Mutating a nanobody against a DUF2218 domain

The only tryptophan in the target, a DUF2218 domain-containing protein from Rhodobacterales, lay in a loop at one edge of the binding site. The rest of the site was mostly helical and mixed phenylalanines and histidines with charged side chains. Every structure and every verdict on binding below came from computation, not measurement.

Target: MESRAVFRTEKASQYIASLCQHFGRKVPAKTDGATGRIEFPFGQCSLKADAGALELTVAADDRADLEKAAEVVGSHLERFAFRENPEITWHTAEAPTATR

Starting nanobody: QVQLQESGGGLVQAGGSLRLSCAASGSTSRISEMGWYRQAPGKLRELVAAIDVVGFTEYADSVKGRFTISRDNAKNTVYLQMNSLKAEDTAVYYCNARVAGLNSYEDYWGQGTQVTVSS

Modelled complex:
């Protein structure tokens, strides 16, 4: 299962670096500057800086873990981005058979 | 539904210590954060300490260095070790659990446990 969010910001690379450095204290995390990846025990998060946005994707095996991953990433991003009043909205596949 | 069971409150002399416990039960698989808030008479409920599912902690400035939050994942239980207690720590302490939804969350609260610090 995957869920995605887009946060409009000119600071996407800075937030990727901050999130990966922060989470890297507890779990595997890495970044090449424009992308990032965080491995949780319950799922994964991918980050990408693109066109004035931070794109976030969380993935997990079930909905409970997906929602935990989204909440954990979202809450930590909100702390780093508090001056921008972030509005993080997550979207998942709606159709029961969204797999291709 | 999440149920929270608090224990460990009581009366203690200033400079003393207490350890609060909060066990979560029910639908605990979506808990993303647990913590402790406190409310003194005539004041708003305030964060004391929180710990998330990854293990990161947050503390109110007034308790840093004196209080420690920890979690036992196997038991869905969080602990608050309170050292060097002061009269101003007197309050009802509430356990909190944040249950994640996709674009929302729901907070669950314990019944509260009284901590009284005598001078």
């Amino acid at each position: 299962m995957e869920s995605r969010a887009v946060f409009r910001t000119e600071k996407a690379s800075q937030y990727i670096a901050s999130l990966c450095q922060h989470f890297g204290r507890k779990v595997p995390a890495k970044t090449d500057g424009a992308t990032g990846r965080i491995e949780f025990p319950f799922g994964q998060c991918s980050l990408k800086a693109d066109a004035g946005a931070l794109e976030l994707t969380v993935a997990a095996d079930d909905r409970a873990d997906l929602e935990k991953a989204a909440e954990v990433v979202g809450s930590h991003l909100e702390r780093f981005a508090f001056r921008e009043n972030p509005e993080i909205t997550w979207h998942t596949a709606e159709a029961p058979t969204a797999t291709r | 539904q999440v149920q929270l069971q608090e224990s460990g409150g009581g009366l203690v002399q200033a400079g003393g210590s207490l350890r609060l416990s909060c066990a979560a039960s029910g639908s605990t698989s979506r808990i993303s954060e647990m913590g402790w808030y406190r409310q003194a008479p005539g004041k708003l409920r305030e964060l004391v300490a929180a710990i998330d599912v990854v293990g990161f902690t947050e503390y109110a400035d007034s308790v840093k260095g004196r209080f420690t939050i920890s979690r036992d994942n196997a038991k869905n239980t969080v602990y608050l070790q309170m050292n060097s207690l002061k009269a101003e720590d007197t309050a009802v302490y509430y356990c909190n659990a944040r249950v994640a939804g996709l674009n929302s969350y729901e907070d669950y609260w314990g019944q509260g446990t009284q901590v009284t610090v005598s001078s």

Residues are numbered sequentially along each chain, without an antibody numbering scheme. In the starting model, the binder's CDR1 lay along the target helix carrying A64, E67, K68 and E71. CDR2 met the target's phenylalanines and H76, while CDR3 formed a salt bridge from R98 to target E71 and reached target T89 and W90. Each variant was made from the baseline, the best design up to that point, and compared with it. All mutations were in the binder.

1. Against the baseline, Y105W was predicted to lose heavily on binding. Y105 in CDR3 had no steady contact with the target, yet with tryptophan there the binder could not be placed confidently. Contacts did not explain this, although the larger ring may have disturbed the loop.

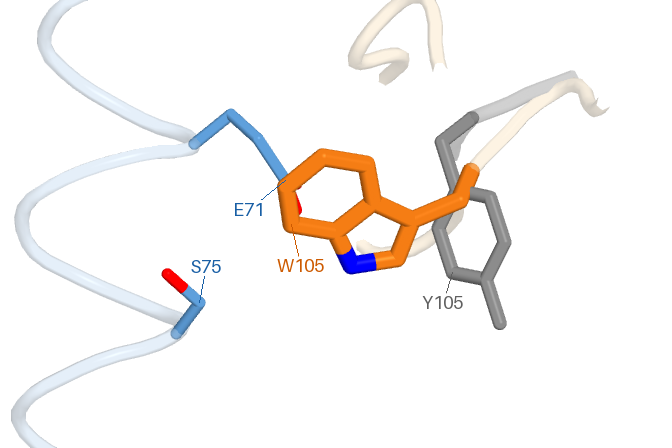
Y105W laid onto the earlier pose near target E71 and S75, with the old side chain gray, the new one orange and target residues blue. In every panel, a dashed line is a polar contact in that particular model; the text goes by what most predictions agree on, which may be fewer bonds.

2. Modelled engagement of the target by the E58W variant waned sharply. E58 in CDR2 had only grazed target R79, and the variant had no reliable pose. A bulky, neutral ring may have suited the neighborhood of an arginine less well than a carboxylate.

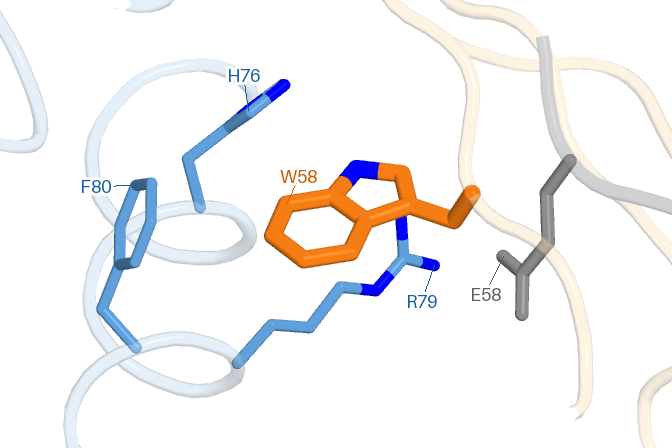
E58W with target H76, R79 and F80.

3. I31P+L102F was probably a much worse binder, by prediction. I31 in CDR1 had brushed target K68, and L102 in CDR3 had rested on target W90. No dependable complex emerged. Proline could have distorted CDR1, but the two mutations were not separated.

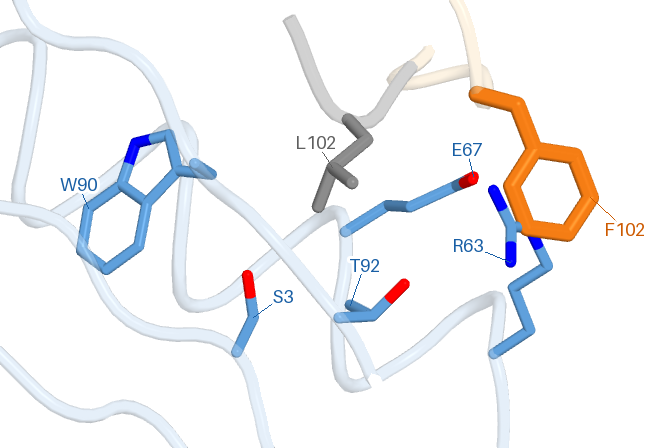
L102F laid onto the earlier pose near target R63, E67 and W90.

4. Predicted binding after S29T+S32R was far weaker, and the pose became uncertain. In CDR1, S29 had made a backbone hydrogen bond with target K68, and S32 had sat against target E71. Arginine might seem a natural partner for glutamate, but there may have been no room for it, or for the branched threonine.

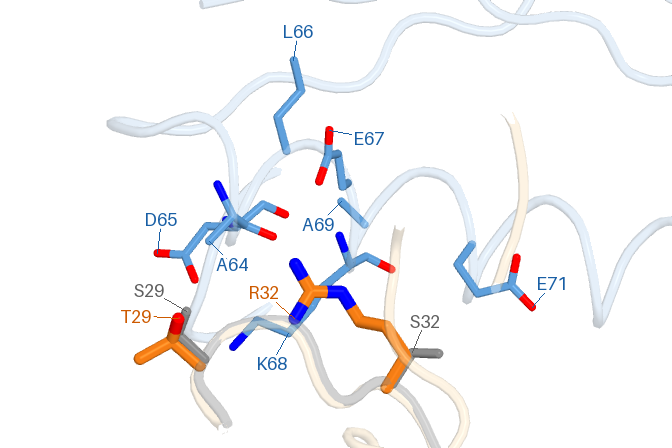
S29T+S32R laid onto the earlier pose near target E67, K68 and E71.

5. Put simply, R30Q was expected to make the binder stick about as tightly as before. Glutamine kept this CDR1 position against target A64 and replaced the salt bridge to target E67 with a hydrogen bond. The positive charge therefore seemed dispensable. With no gain, the baseline kept R30.

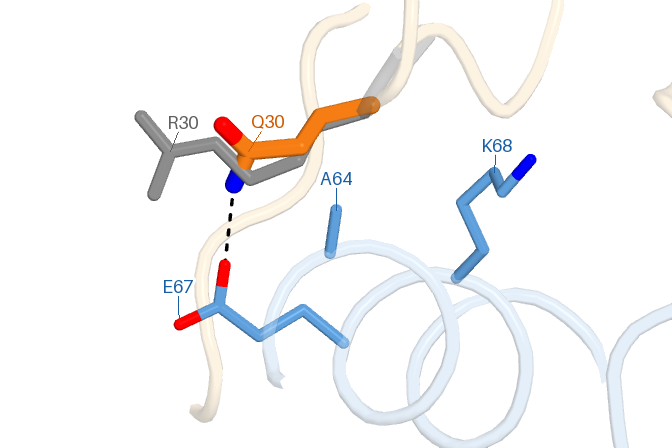
R30Q with target A64, E67 and K68.

6. V53I was predicted to lose to the baseline by a wide margin. V53 in CDR2 had packed against target F42, and the isoleucine variant found no convincing pose. Because the mutation added only a methylene group, the result suggested a tight hydrophobic fit.

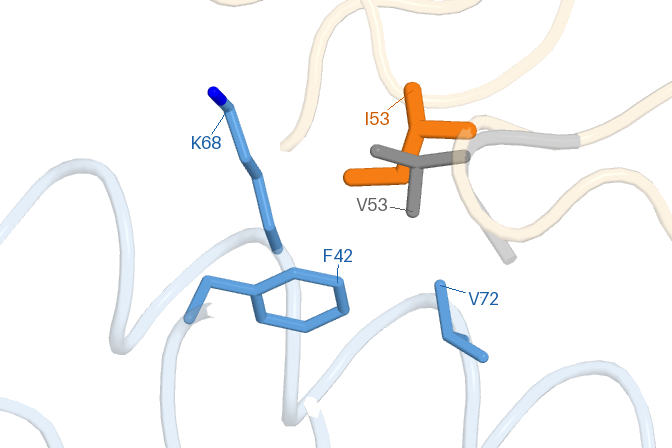
V53I with target F42, K68 and V72.

7. Computed engagement by the G55F variant fell steeply. G55 in CDR2 had made only glancing contact with target K26, and its replacement left the complex poorly defined. Glycine permits backbone angles that other residues resist, and the loop may have needed them.

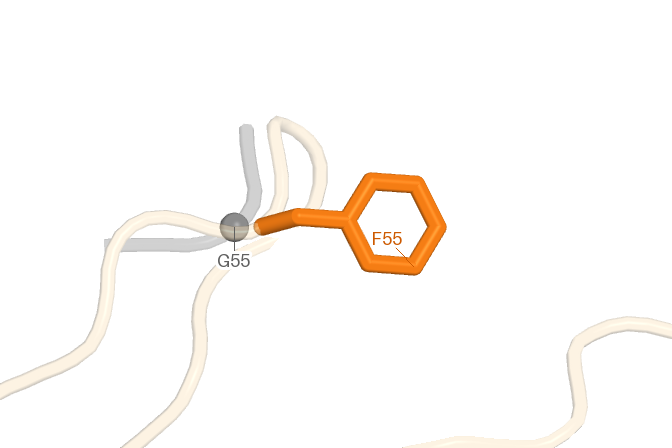
G55F, with no target residue close enough to be drawn.

8. R30T+I31Q was rated a probable much worse binder, with no trustworthy pose. It replaced the arginine that met target A64 and E67 and the isoleucine that skimmed target K68. Since R30Q had been tolerated, lost charge was an unlikely explanation. Threonine's short reach or the loss of hydrophobic I31 could have been responsible.

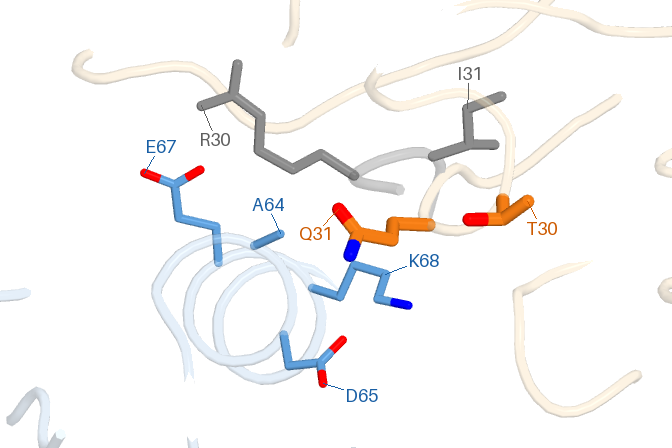
R30T+I31Q laid onto the earlier pose near target A64, E67 and K68.

9. Binding after F56L+G101L was predicted to be much weaker. F56 in CDR2 had nestled among target H22, F23, R25, K26 and H76, whereas G101 in CDR3 had scarcely met target E67. The variant could not be positioned with confidence. Leucine may have filled the aromatic patch poorly, though replacing the glycine could also have mattered.

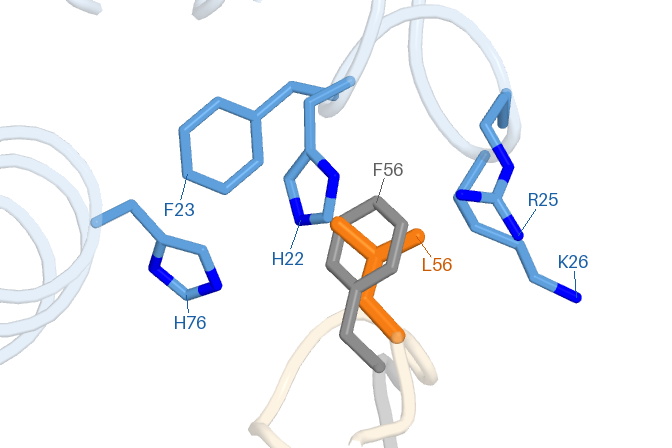
F56L with target H22, F23, R25, K26 and H76.

10. In short, G55Y+F56I was expected to make the binder stick far less tightly. Both the glycine beside target K26 and the ring against target H22, F23 and H76 were gone, and no clear pose remained. Given the G55F result, a ring at position 55 might alone have accounted for this.

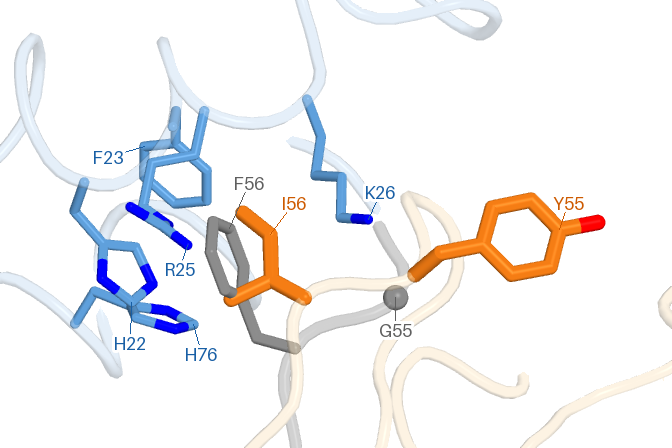
G55Y+F56I with target H22, F23, K26 and H76.

11. Against the baseline, S29H+Y105H was predicted to win on binding by a wide margin. H29 kept the backbone hydrogen bond with target K68, and H105, like the tyrosine, had no steady target contact. Binder R30 lost its contacts with target A64 and E67, and binder A100 left E67. These changes did not explain the gain, and neither histidine could be credited alone. Both entered the baseline.

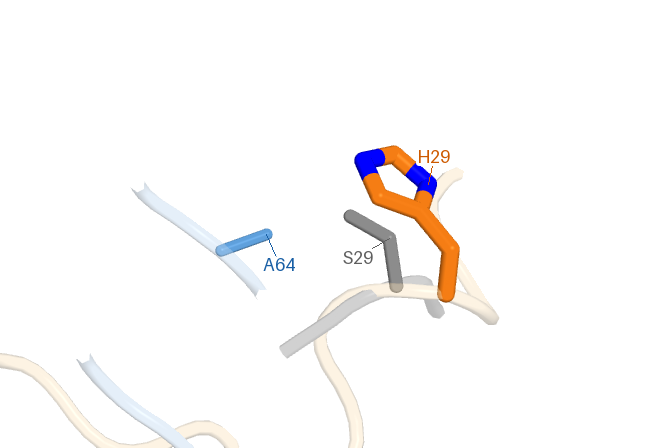
S29H with target A64.

12. Modelled engagement by the D52T+F56D variant dropped greatly, and its placement was unreliable. In CDR2, D52 had hydrogen-bonded to target H76, against which F56 also packed. Threonine may have been unable to preserve that bond, and a small, charged aspartate was a poor chemical substitute for a ring lying on target F23.

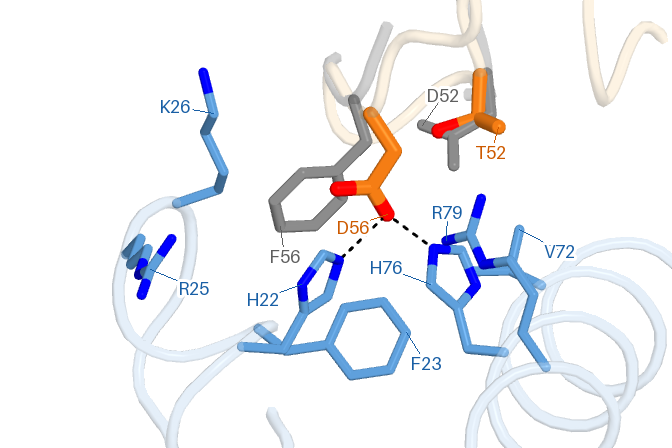
D52T+F56D with target H22, F23, K26 and H76.

13. E33T+A100S was probably a better binder, according to the prediction. Position 33 in CDR1 had no steady target contact before or after, and S100 lay against target E71 as alanine had. Binder L102 gained contact with target L66. Removing a negative charge may have helped in approaching an acidic helix, but this was not tested alone. Both mutations were carried forward.

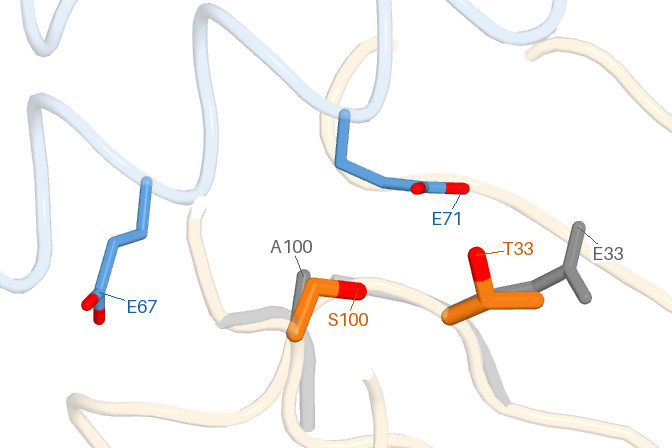
E33T+A100S with target E67 and E71.

14. Computed binding after H29S+S100A, a pair of reversions, was weaker. S29 kept the backbone bond with target K68, and A100 touched target E67 as well as E71. Binder R30 regained target A64 and its salt bridge to E67, and binder S32 regained target E71. However, binder V53 lost target V72, and binder L102 lost target S3 and L66. The restored contacts apparently did not compensate, and the baseline stood.

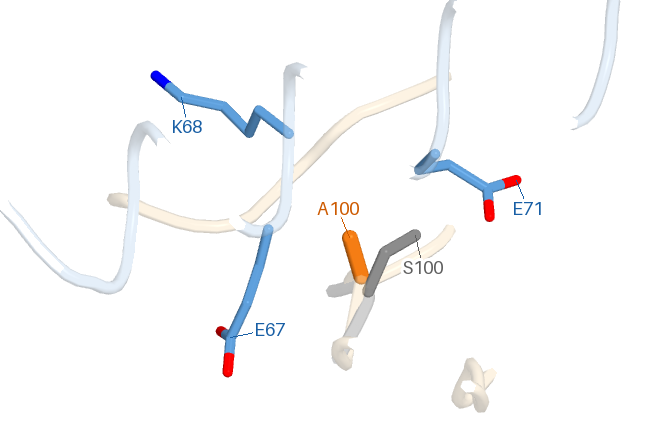
S100A with target E67, K68 and E71.

15. Put simply, I31Q+L102R was predicted to loosen the binder's hold greatly. I31 had barely reached target K68, while L102 now lay among target S3, R63, L66, E67 and W90. The variant gave no credible pose. Arginine may have been unwelcome beside target R63 and L66, but I31Q had also appeared in an earlier large loss, so the cause remained open.

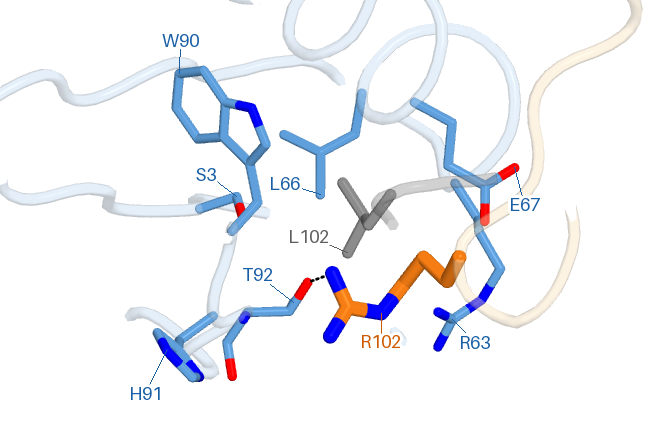
L102R with target R63, L66, E67 and W90.

16. S100P was predicted to beat the baseline on binding. Serine had touched only target E71, whereas proline packed against E67, K68 and E71. Binder S32 gained a hydrogen bond to target E71, although binder L102 lost target S3. The ring probably fitted the nonpolar stems of these charged side chains and may have stiffened CDR3. P100 joined the baseline.

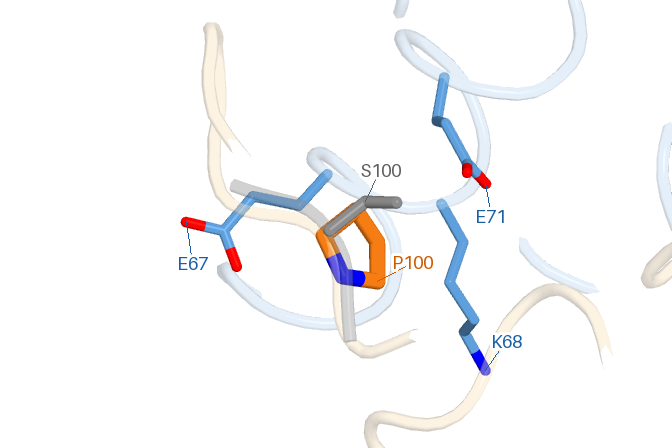
S100P with target E67, K68 and E71.

17. Predicted engagement by the S32Y+F56N variant waned severely, leaving no settled pose. The mutations replaced the serine hydrogen-bonded to target E71 and the phenylalanine against target H22, F23, K26 and H76. Tyrosine may have been too large for the first site, and asparagine too small and polar for the second.

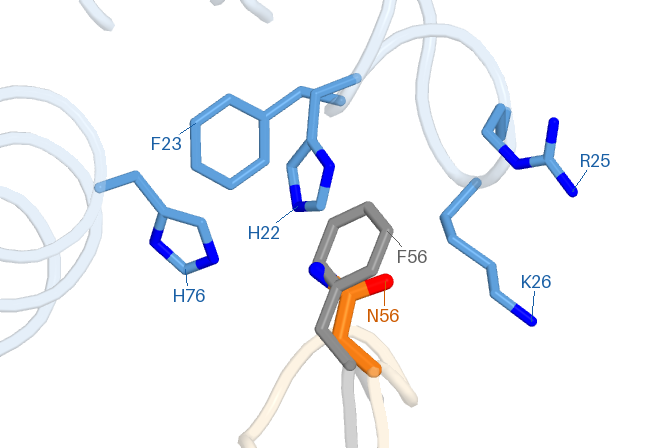
F56N with target H22, F23, K26 and H76.

18. L102Y was probably a neutral change for modelled binding. Leucine had packed on target W90. Tyrosine did so too, reached target H91 and T92, and hydrogen-bonded to the W90 backbone. The added contacts brought no clear gain, so L102 stayed. This tolerance for a ring suggested that I31P had been the larger problem in variant 3.

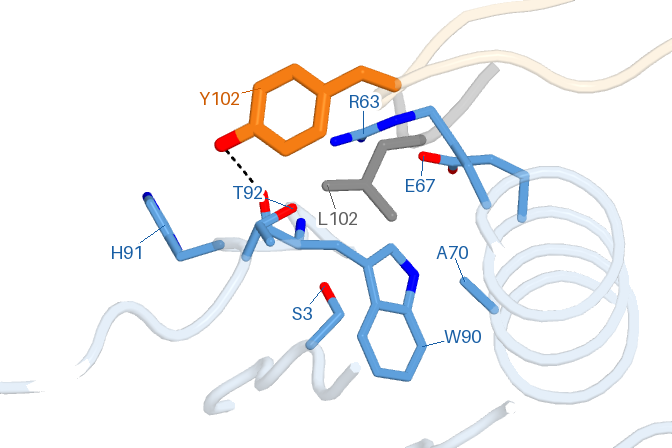
L102Y with target W90, H91 and T92.

19. Expected binding after T28I+P100S was weaker. Position 28 in CDR1 had no steady target contact with either side chain. Serine at 100 kept target E71 but lost E67 and K68, and the hydrogen bond from binder S32 to target E71 disappeared. Binder V53 gained target K68 and binder L102 regained target S3. The loss fitted a reversal of variant 16, though T28I may have contributed. Neither mutation was kept.

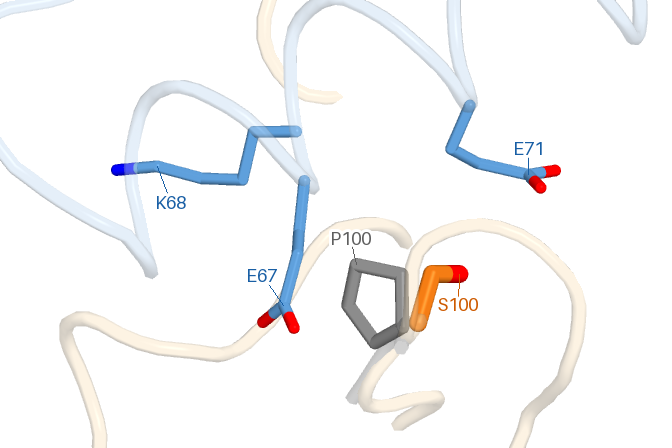
P100S with target E67, K68 and E71.

The best design overall was variant 16, which carried S29H+E33T+A100P+Y105H relative to the start. It had a confidently modelled interface and was predicted to bind far better than the starting nanobody.

Final nanobody: QVQLQESGGGLVQAGGSLRLSCAASGSTHRISTMGWYRQAPGKLRELVAAIDVVGFTEYADSVKGRFTISRDNAKNTVYLQMNSLKAEDTAVYYCNARVPGLNSHEDYWGQGTQVTVSS

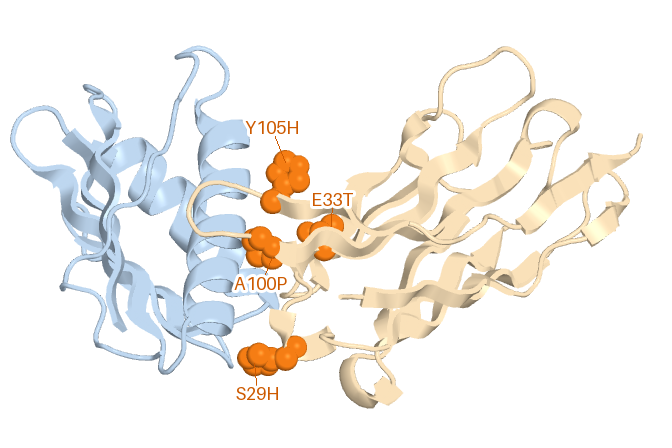
The whole final complex, with the target pale blue, the binder pale orange and side chains differing from the start shown as orange spheres.

The predictions favored a binder that preserved CDR2: D52 hydrogen-bonded to target H76, compact valines at 53 and 54 against the target's F23, F40, F42 and V72 patch, glycine at 55, and F56 against target H22, F23, K26 and H76. Along the target's E67 to E71 stretch, they favored proline at binder position 100, a small hydrogen-bonding serine at 32 and a backbone bond from 29 to target K68, while a salt bridge from 30 appeared optional. At target W90, they accepted leucine or tyrosine at binder position 102, with N103 packed on target T89 and W90 and bonded to the W90 backbone. H29, T33 and H105 were favored only as members of pairs.

The predictions argued against the larger side chains tried at binder positions 53 and 55 and against tryptophan at 58 or 105. They also disfavored every variant that replaced I31, S32 or F56, although each of those carried a second mutation.